Biochemist: How does a nanobody grip a site where charged and greasy side chains sit side by side? This Streptomyces cupin offers a helix that mixes glutamates with leucine, valine and histidine, next to a strand bearing an arginine.

The target sequence is: MYDLNAIAEEHLVAAHADEHGRSANLILRDPPLRQSVIALTAGTSLDEHNTPPAASLQVLRGVVKVTAQSGDTELTMGSLYLLPPERHGLTAVTDAAVLLTAVND

The starting nanobody is: EVQLVESGGGLVQPGGSLTLSCAASGSGFSTLIVAWYRQAPGKKRELVAGILHGGRLSYMDSVKGRFTISRDNAKNSVYLQMNSLRAEDTAVYYCAALEFRVWPITYWGQGTLVTVSS

This is the structural model for those sequences.
């Protein structure tokens, strides 16, 4: 069993010591399922170069924006969002932590 | 809102000790995650030590056994006891407090310089 709040706390503290403002870990892997916690400091962006067949983003804390050519979507704590099947980015509006769920294969 | 002021930095010889203090003003200190970070010139900022919710302690590997983080909620203060100091511990040390609720907010002190040199 994983405590997502405790994991998010640890990664946000670590993200503040990262030169790119981020800290992430794959916390659960049972192929094809993967789940990662990602913490971002305010203003930090990530670009996703490889889009898995299915992925969702759940906001654990803070505010993030999912950016894509099809449009941008702002997400807040408690939001669950199906990521678009295109290249997309993730930008932290505030310090933030998210759970990324991805199905590969 | 929380304001943080560090003190206790200075010049010390290798093998020496220093105690860093961080005084917090404002409300809600006892509910905050607190941490010490450091940054040496030309180096990435490092998380030195932290006190997370539930009292969980975190230390970077190179300081384990030499540094001790503590807090005194009655005095709104965070401390870093640094023993057996080495030249590589030379850095500006920053106190940070993290409000980890719906929208996380991080408060930073201005930093205090620690120089370890013979």
């Amino acid at each position: 069993m994983y405590d997502l709040n405790a994991i998010a706390e640890e990664h946000l503290v670590a993200a503040h010591a990262d030169e790119h403002g981020r800290s992430a870990n794959l916390i659960l892997r049972d192929p094809p399922l993967r789940q990662s916690v990602i913490a971002l400091t305010a203003g930090t962006s990530l670009d996703e170069h490889n889009t898995p067949p299915a992925a969702s983003l759940q906001v654990l804390r803070g505010v993030v924006k999912v950016t894509a050519q099809s449009g941008d979507t702002e997400l807040t704590m408690g939001s669950l969002y199906l990521l678009p099947p295109e290249r997309h980015g993730l930008t932290a509006v505030t310090d933030a932590a998210v759970l990324l769920t991805a199905v590969n294969d | 809102e929380v304001q943080l002021v560090e003190s206790g930095g200075g010049l010390v010889q290798p093998g020496g000790s220093l105690t860093l203090s961080c005084a917090a003003s404002g409300s809600g200190f006892s509910t905050l995650i607190v941490a010490w970070y450091r940054q040496a010139p030309g180096k990435k900022r490092e998380l030195v030590a932290g006190i997370l919710h539930g009292g969980r302690l975190s230390y970077m590997d190179s300081v384990k056994g030499r540094f001790t983080i503590s807090r005194d909620n009655a005095k709104n203060s965070v401390y870093l006891q640094m023993n057996s100091l080495r030249a590589e511990d030379t850095a500006v040390y920053y106190c940070a407090a993290l409000e980890f609720r719906v929208w996380p907010i991080t408060y930073w002190g201005q930093g205090t310089l620690v120089t370890v040199s013979s």

Structural biologist: Every structure and every verdict on binding here comes from computation, not measurement. Numbering runs sequentially along each chain, without an antibody scheme.

At the start, the binder's CDR1 and CDR2 loops face target Glu9 and Glu10. Framework residues Tyr37, Arg45, Leu47 and Trp108 cover target Val13, His16 and Ala17, farther along the helix. CDR3 reaches from that helix across to target Arg61, Gly62 and Asp95. Each variant is compared with the reference, meaning the best design so far.

Biochemist: What does the mutation Ile33→Asn do in CDR1?

Structural biologist: Predicted affinity decreases sharply. Ile33 rests against target Glu9, whereas the asparagine variant has no reliable bound arrangement. Glutamate has a hydrocarbon stem beneath its charge, which may suit isoleucine better than a short amide that is costly to pull out of water.

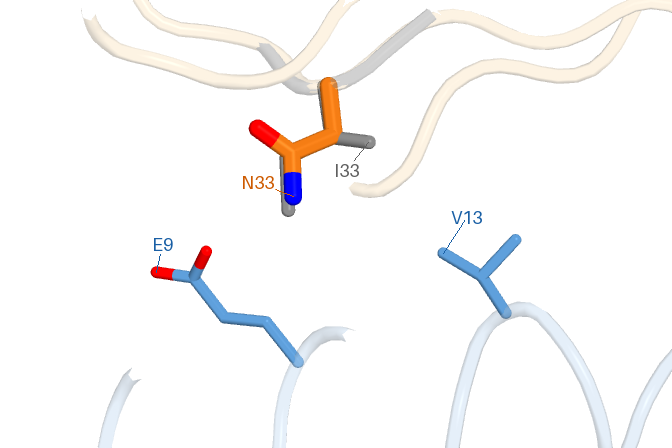
Ile33→Asn is overlaid on the reference pose near target Glu9 and Val13, with the old side chain gray, the new one orange and target residues blue. Each close-up shows one of several predicted models, with close polar atoms joined by dashes; the discussion ignores those that don't recur across predictions.

Biochemist: And Leu52→Arg in CDR2?

Structural biologist: That is a far poorer predicted binder. Leu52 lies against target Glu10, so a positive charge might seem a natural partner, but the variant cannot be placed with any certainty. Perhaps arginine is too long for this spot.

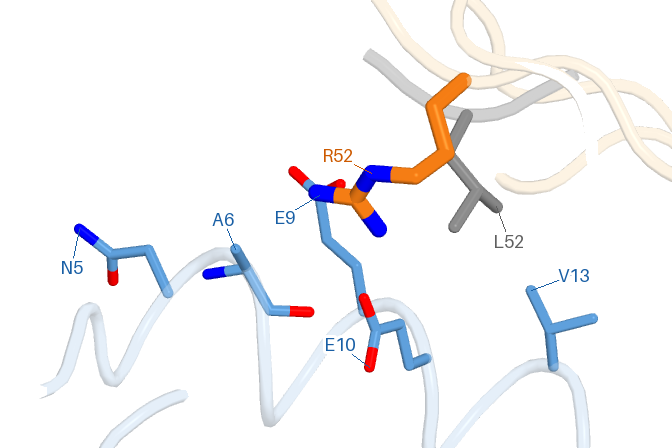
Leu52→Arg is laid onto the reference pose beside target Glu9, Glu10 and Val13.

Biochemist: How about Thr106→Gln in CDR3?

Structural biologist: It is computed to be strongly unfavorable. Thr106 hydrogen-bonds to target His16 and Asp95 and also nestles against that histidine. No dependable complex emerges with glutamine. It can form hydrogen bonds too, but its longer reach probably puts the polar group beyond these partners.

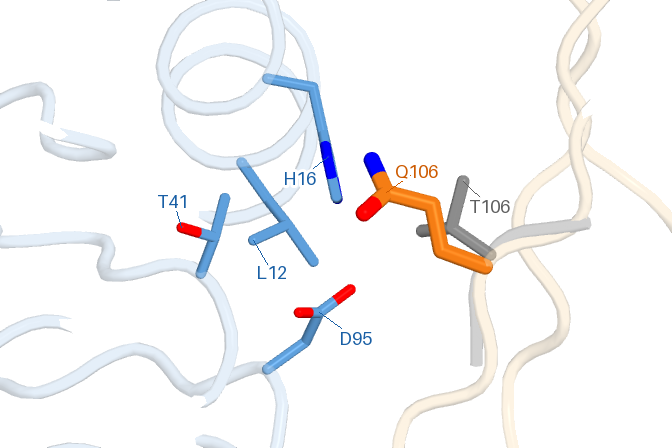
Thr106→Gln is superimposed on the reference pose among target Leu12, His16 and Asp95.

Biochemist: What happens with His53→Ser in CDR2?

Structural biologist: There is a large decrease in predicted affinity. His53 both touches target Glu9 and hydrogen-bonds to it, while the serine variant's placement is uncertain. A small hydroxyl may offer neither the reach nor the surface of the ring.

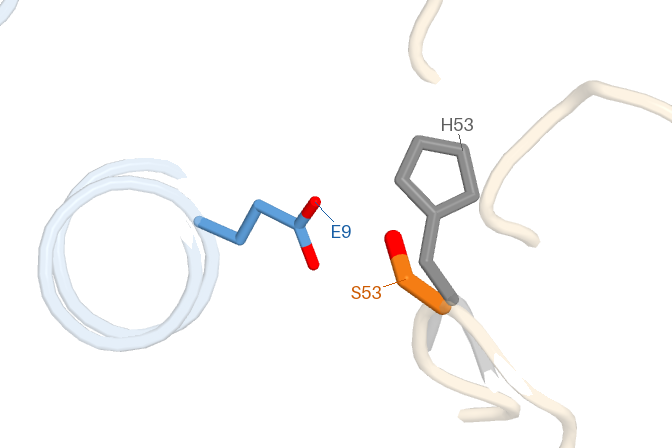
His53→Ser is shown on the reference pose with target Glu9.

Biochemist: And Val102→Gln in CDR3?

Structural biologist: This is a better predicted binder and becomes the reference. Like valine, glutamine leans on target Met77 and makes a main-chain hydrogen bond with the backbone of target Gly62. Elsewhere, binder Arg56 gains contact with target Ala6. The partners of position 102 stay the same, so they do not explain the gain.

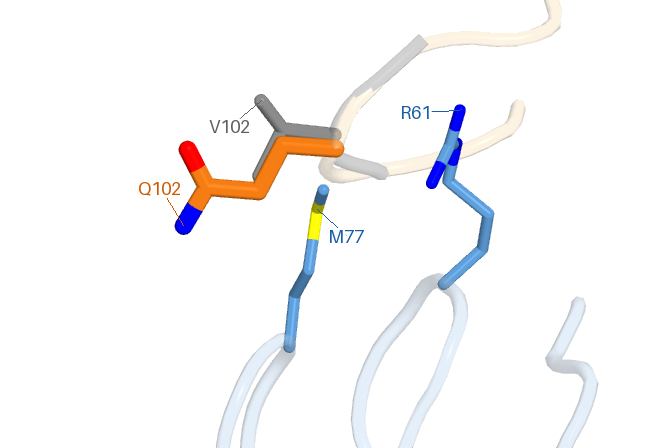
Val102→Gln appears beside target Arg61 and Met77.

Biochemist: What about Phe100→Leu/Gln102→Asn, both in CDR3?

Structural biologist: Together they are computed to be highly unfavorable. Phe100 spans target Ala8, Glu9, Leu12 and Arg61, linking helix to strand, while Gln102 meets target Gly62 and Met77. The variant gives no trustworthy pose. Both side chains shrink and may lose contact, but this pair cannot tell us which matters more.

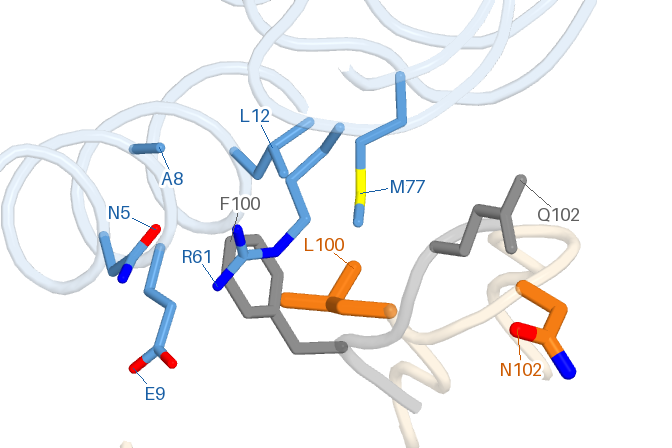
Phe100→Leu/Gln102→Asn is drawn with target Ala8, Glu9, Leu12, Arg61 and Met77.

Biochemist: In the same loop, how does Glu99→Arg/Arg101→Thr fare?

Structural biologist: Predicted affinity increases, and both mutations join Gln102 in the reference. Position 99 has no persistent target contact as either residue. Arg101 hydrogen-bonds to target Arg61 through its own backbone, whereas Thr101 only grazes that residue in this model.

The direct contacts therefore offer little explanation. Removing a positive charge near target Arg61 might ease repulsion, and replacing Glu99 might suit the acidic helix at a distance, but neither mutation can be credited alone.

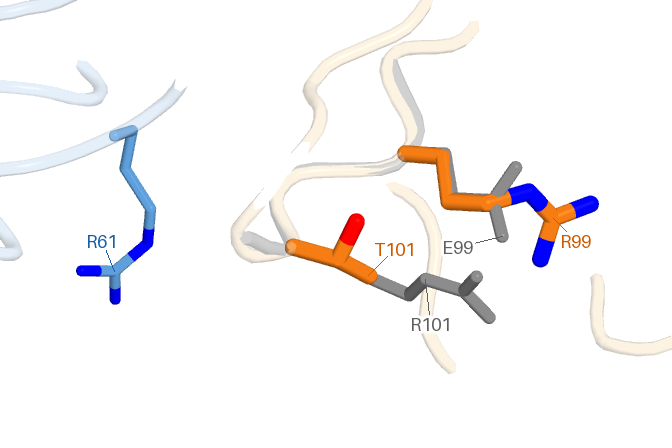
Glu99→Arg/Arg101→Thr is shown with target Arg61.

Biochemist: Back in CDR2, what does Leu52→Val do?

Structural biologist: It makes a much poorer predicted binder. Valine still touches target Glu10, as leucine does, so there is no lost partner to account for it. Since the longer arginine also fares badly, I infer a need for leucine's particular length and branching.

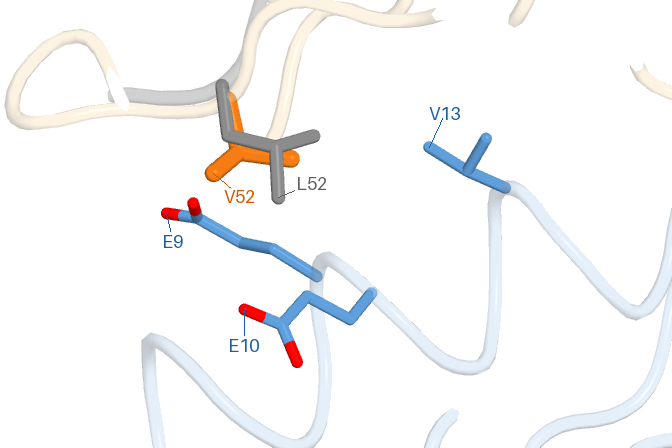
Leu52→Val sits near target Glu9, Glu10 and Val13.

Biochemist: And Trp103→Asn in CDR3?

Structural biologist: That is computed to be favorable, so Asn103 is carried forward. Tryptophan rests on target Val63, while asparagine just brushes target Gly62 and Val63. Less contact does not itself explain a gain. Possibly this position is exposed enough that a small polar residue lets the loop settle more easily.

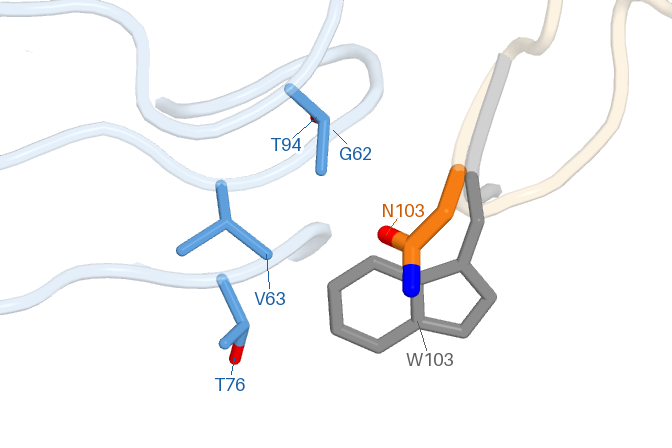
Trp103→Asn is pictured with target Gly62, Val63, Thr76 and Thr94.

Biochemist: What about Leu98→Phe, near the start of CDR3?

Structural biologist: Predicted affinity decreases. In the reference, Leu98 meets target Leu12, but phenylalanine contacts target Val13 and His16 instead. Both side chains are hydrophobic, so the difference is probably shape, with the flat ring giving up a close fit between leucines.

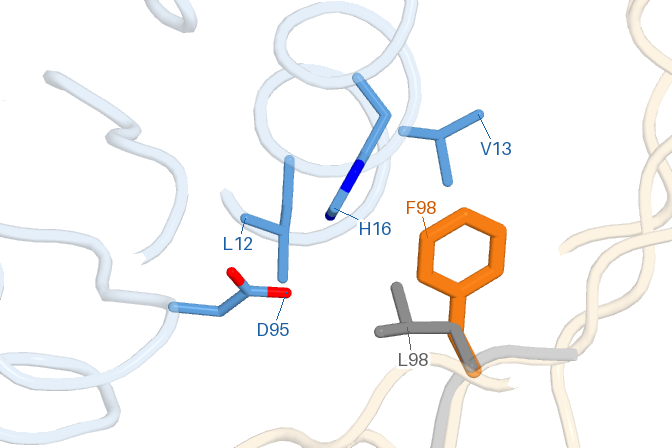
Leu98→Phe is seen among target Leu12, Val13, His16 and Asp95.

Biochemist: How does Arg56→Ser in CDR2 compare?

Structural biologist: It is a poorer predicted binder. Arg56 forms salt bridges with target Glu9 and Glu10 in the reference, and serine keeps no lasting contact. Being short and neutral, it apparently cannot replace the attraction between arginine and those carboxylates.

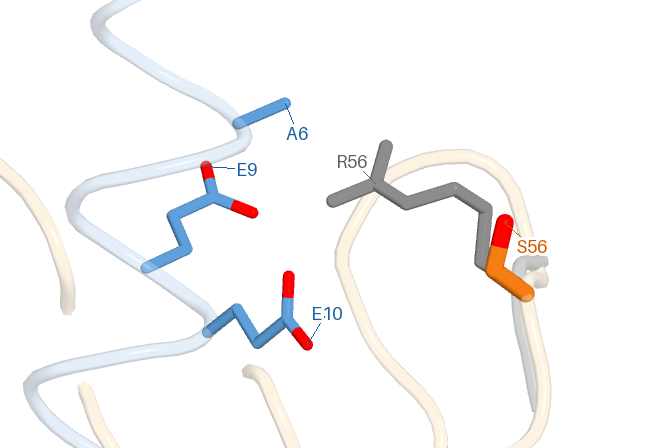
Arg56→Ser is drawn near target Ala6, Glu9 and Glu10.

Biochemist: And Arg56→Tyr/Asn103→Phe?

Structural biologist: The combination is computed to be unfavorable. Tyr56 loses the salt bridges and finds no stable partner. Phe103 settles against target Val63, which asparagine only skims. The missing charge pairing is a plausible cause, given the serine result, though the ring at 103 may contribute.

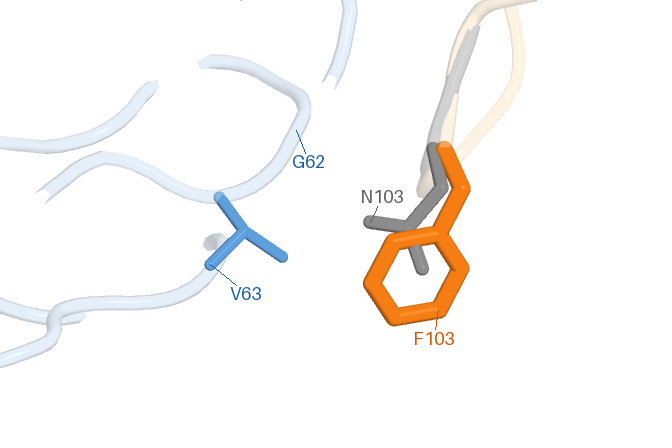
The Asn103→Phe mutation is shown beside target Gly62 and Val63.

Biochemist: What comes of Arg56→Glu/Gln102→Pro?

Structural biologist: Predicted affinity falls steeply. In place of the salt bridges, Glu56 brings a negative charge close to target Glu10. Pro102 retains the backbone hydrogen bond with target Gly62 and the contact with target Met77. Repulsion looks the likelier culprit, but proline also restricts the backbone, and their effects are not separated here.

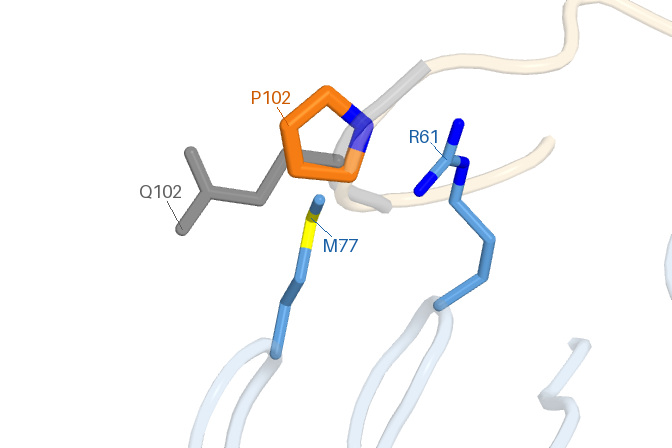
The Gln102→Pro mutation appears with target Arg61 and Met77.

Biochemist: What does Phe100→Leu do by itself?

Structural biologist: Alone, it gives a far poorer predicted binder. With the ring gone from between target Ala8, Glu9, Leu12 and Arg61, no convincing complex is found. Hydrophobicity seems insufficient without phenylalanine's broad face. This mutation could account for the earlier result with Gln102→Asn, although that does not show asparagine to be harmless.

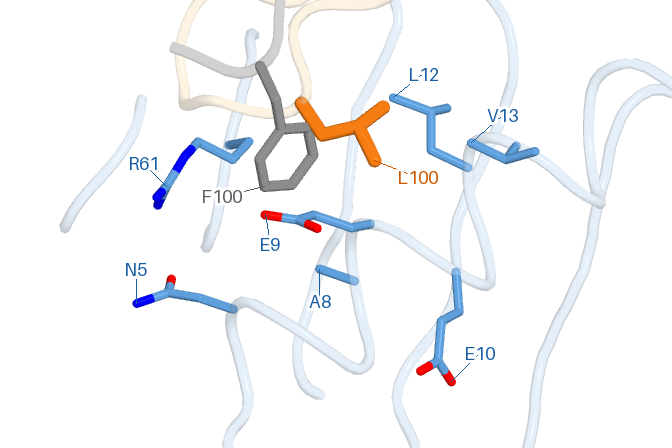
Phe100→Leu is overlaid on the reference pose amid target Ala8, Glu9, Leu12 and Arg61.

Biochemist: And Arg56→Trp?

Structural biologist: It is computed to be very unfavorable. Tryptophan cannot form arginine's salt bridges to target Glu9 and Glu10, and the binding geometry becomes uncertain. The penalty exceeds serine's, suggesting that a bulky ring adds a problem beyond the lost charge.

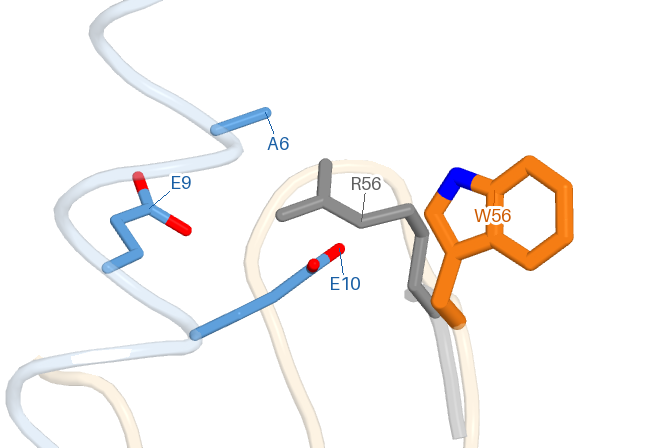
Arg56→Trp is placed on the reference pose near target Ala6, Glu9 and Glu10.

Biochemist: How about Asn103→Leu?

Structural biologist: Predicted affinity is essentially unchanged, and the reference keeps asparagine. Leucine lies against target Gly62, replacing faint contacts with target Gly62 and Val63. So polarity does not seem essential here, and the earlier gain may owe more to removing tryptophan's bulk.

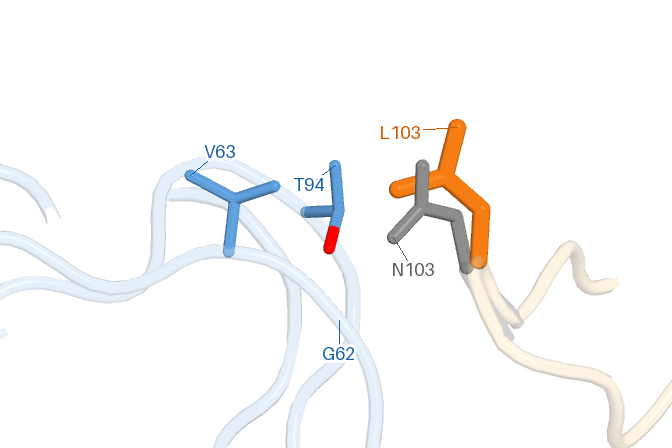
Asn103→Leu is pictured beside target Gly62, Val63 and Thr94.

Biochemist: What about Phe100→Leu/Thr106→Ser?

Structural biologist: That variant is a much poorer predicted binder, with no well-defined pose. It removes the ring between the target's helix and strand, along with a methyl group from the residue bonded to target His16 and Asp95. Serine keeps a hydroxyl, but Phe100→Leu is so damaging alone that serine's effect cannot be read.

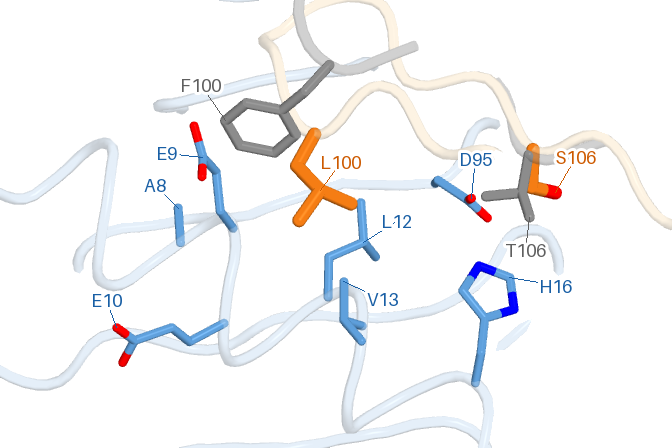
Phe100→Leu/Thr106→Ser is laid onto the reference pose with target Ala8, Glu9, Leu12, His16 and Asp95.

Biochemist: And Phe100→Ile/Pro104→Leu?

Structural biologist: A large decrease in predicted affinity follows. Pro104 normally tucks against target Leu12, Arg61 and Asp95, sharing the leucine and arginine with binder Phe100. The variant cannot be positioned reliably. Losing the aromatic face, losing proline's constraint on CDR3, or both could disrupt this cluster.

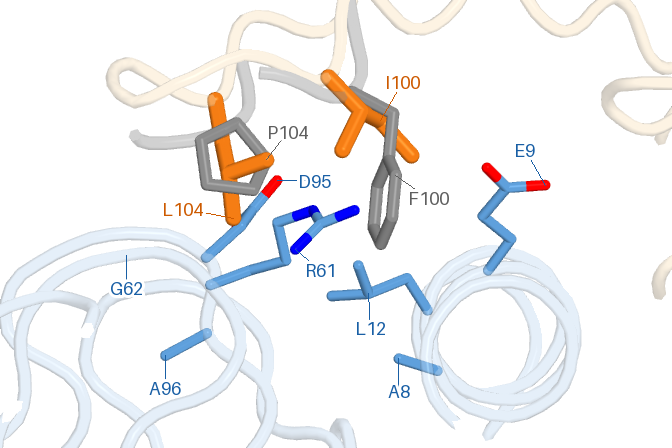
Phe100→Ile/Pro104→Leu is shown among target Ala8, Glu9, Leu12, Arg61 and Asp95.

Biochemist: What does Ile33→Leu/Leu52→Phe do across CDR1 and CDR2?

Structural biologist: It is computed to be strongly unfavorable. Position 33 still touches target Glu9, and position 52 target Glu10, but the framework contacts shift. Binder Tyr37 leaves target His16, gaining packing against target Val13 and a hydrogen bond to the backbone of target Ala14. Binder Arg45 trades its hydrogen bond to the His16 backbone for contact with target Ala17, and binder Leu47 loses target Val13.

The new shapes may nudge the whole nanobody along the helix, though neither mutation is isolated.

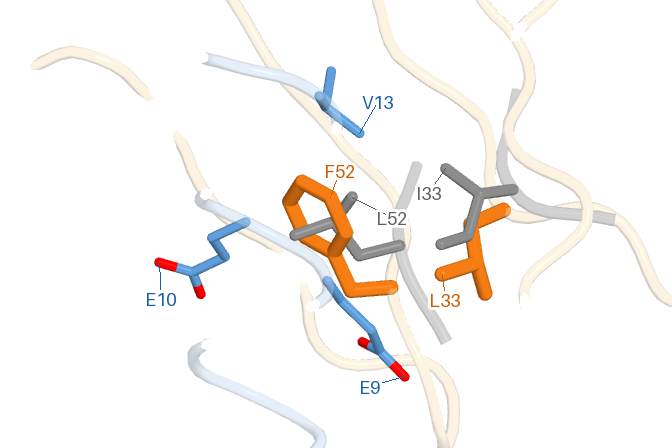
Ile33→Leu/Leu52→Phe is drawn with target Glu9, Glu10 and Val13.

Biochemist: Which design comes out best overall?

Structural biologist: The one carrying Glu99→Arg/Arg101→Thr/Val102→Gln/Trp103→Asn. It is a far better predicted binder than the start, with a confidently modelled interface in which the backbone of Thr101 does hydrogen-bond to target Arg61.

Its sequence is: EVQLVESGGGLVQPGGSLTLSCAASGSGFSTLIVAWYRQAPGKKRELVAGILHGGRLSYMDSVKGRFTISRDNAKNSVYLQMNSLRAEDTAVYYCAALRFTQNPITYWGQGTLVTVSS

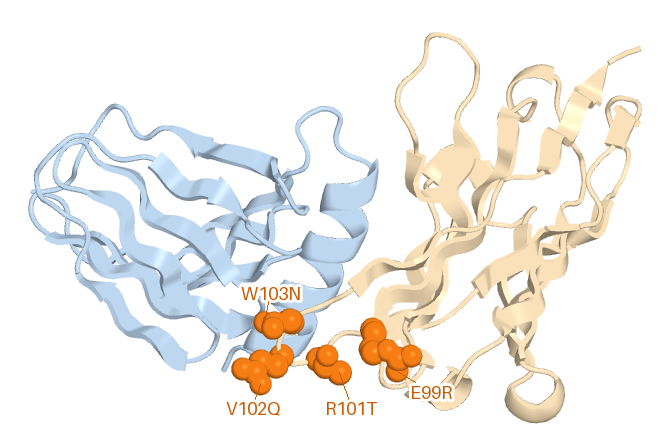
The whole final complex shows the target in pale blue and the binder in pale orange, with side chains that differ from the start as orange spheres.

Biochemist: So what does this target want from a binder?

Structural biologist: Around target Glu9 and Glu10, the predictions favor closely fitting aliphatic side chains at binder Ile33 and Leu52, a hydrogen-bonding ring at His53 and a long positive side chain at Arg56. Around target Leu12, they favor binder Leu98 and the aromatic Phe100, while the short, polar Thr106 links target His16 and Asp95. Binder Pro104 and framework Tyr37, Arg45, Leu47 and Trp108 complete the modelled surface, though no variant isolates their contributions.

The room for change lies in CDR3, where positions 101 and 102 hydrogen-bond through their backbones. There the predictions favor Arg99 together with Thr101, glutamine at 102, and asparagine or leucine over tryptophan at 103. They argue against removing the positive charge at 56, giving up the ring at 100, shrinking 53, enlarging 98 or 106, and changing the shape or polarity of 33 and 52, even when a nearby target charge seems to invite it.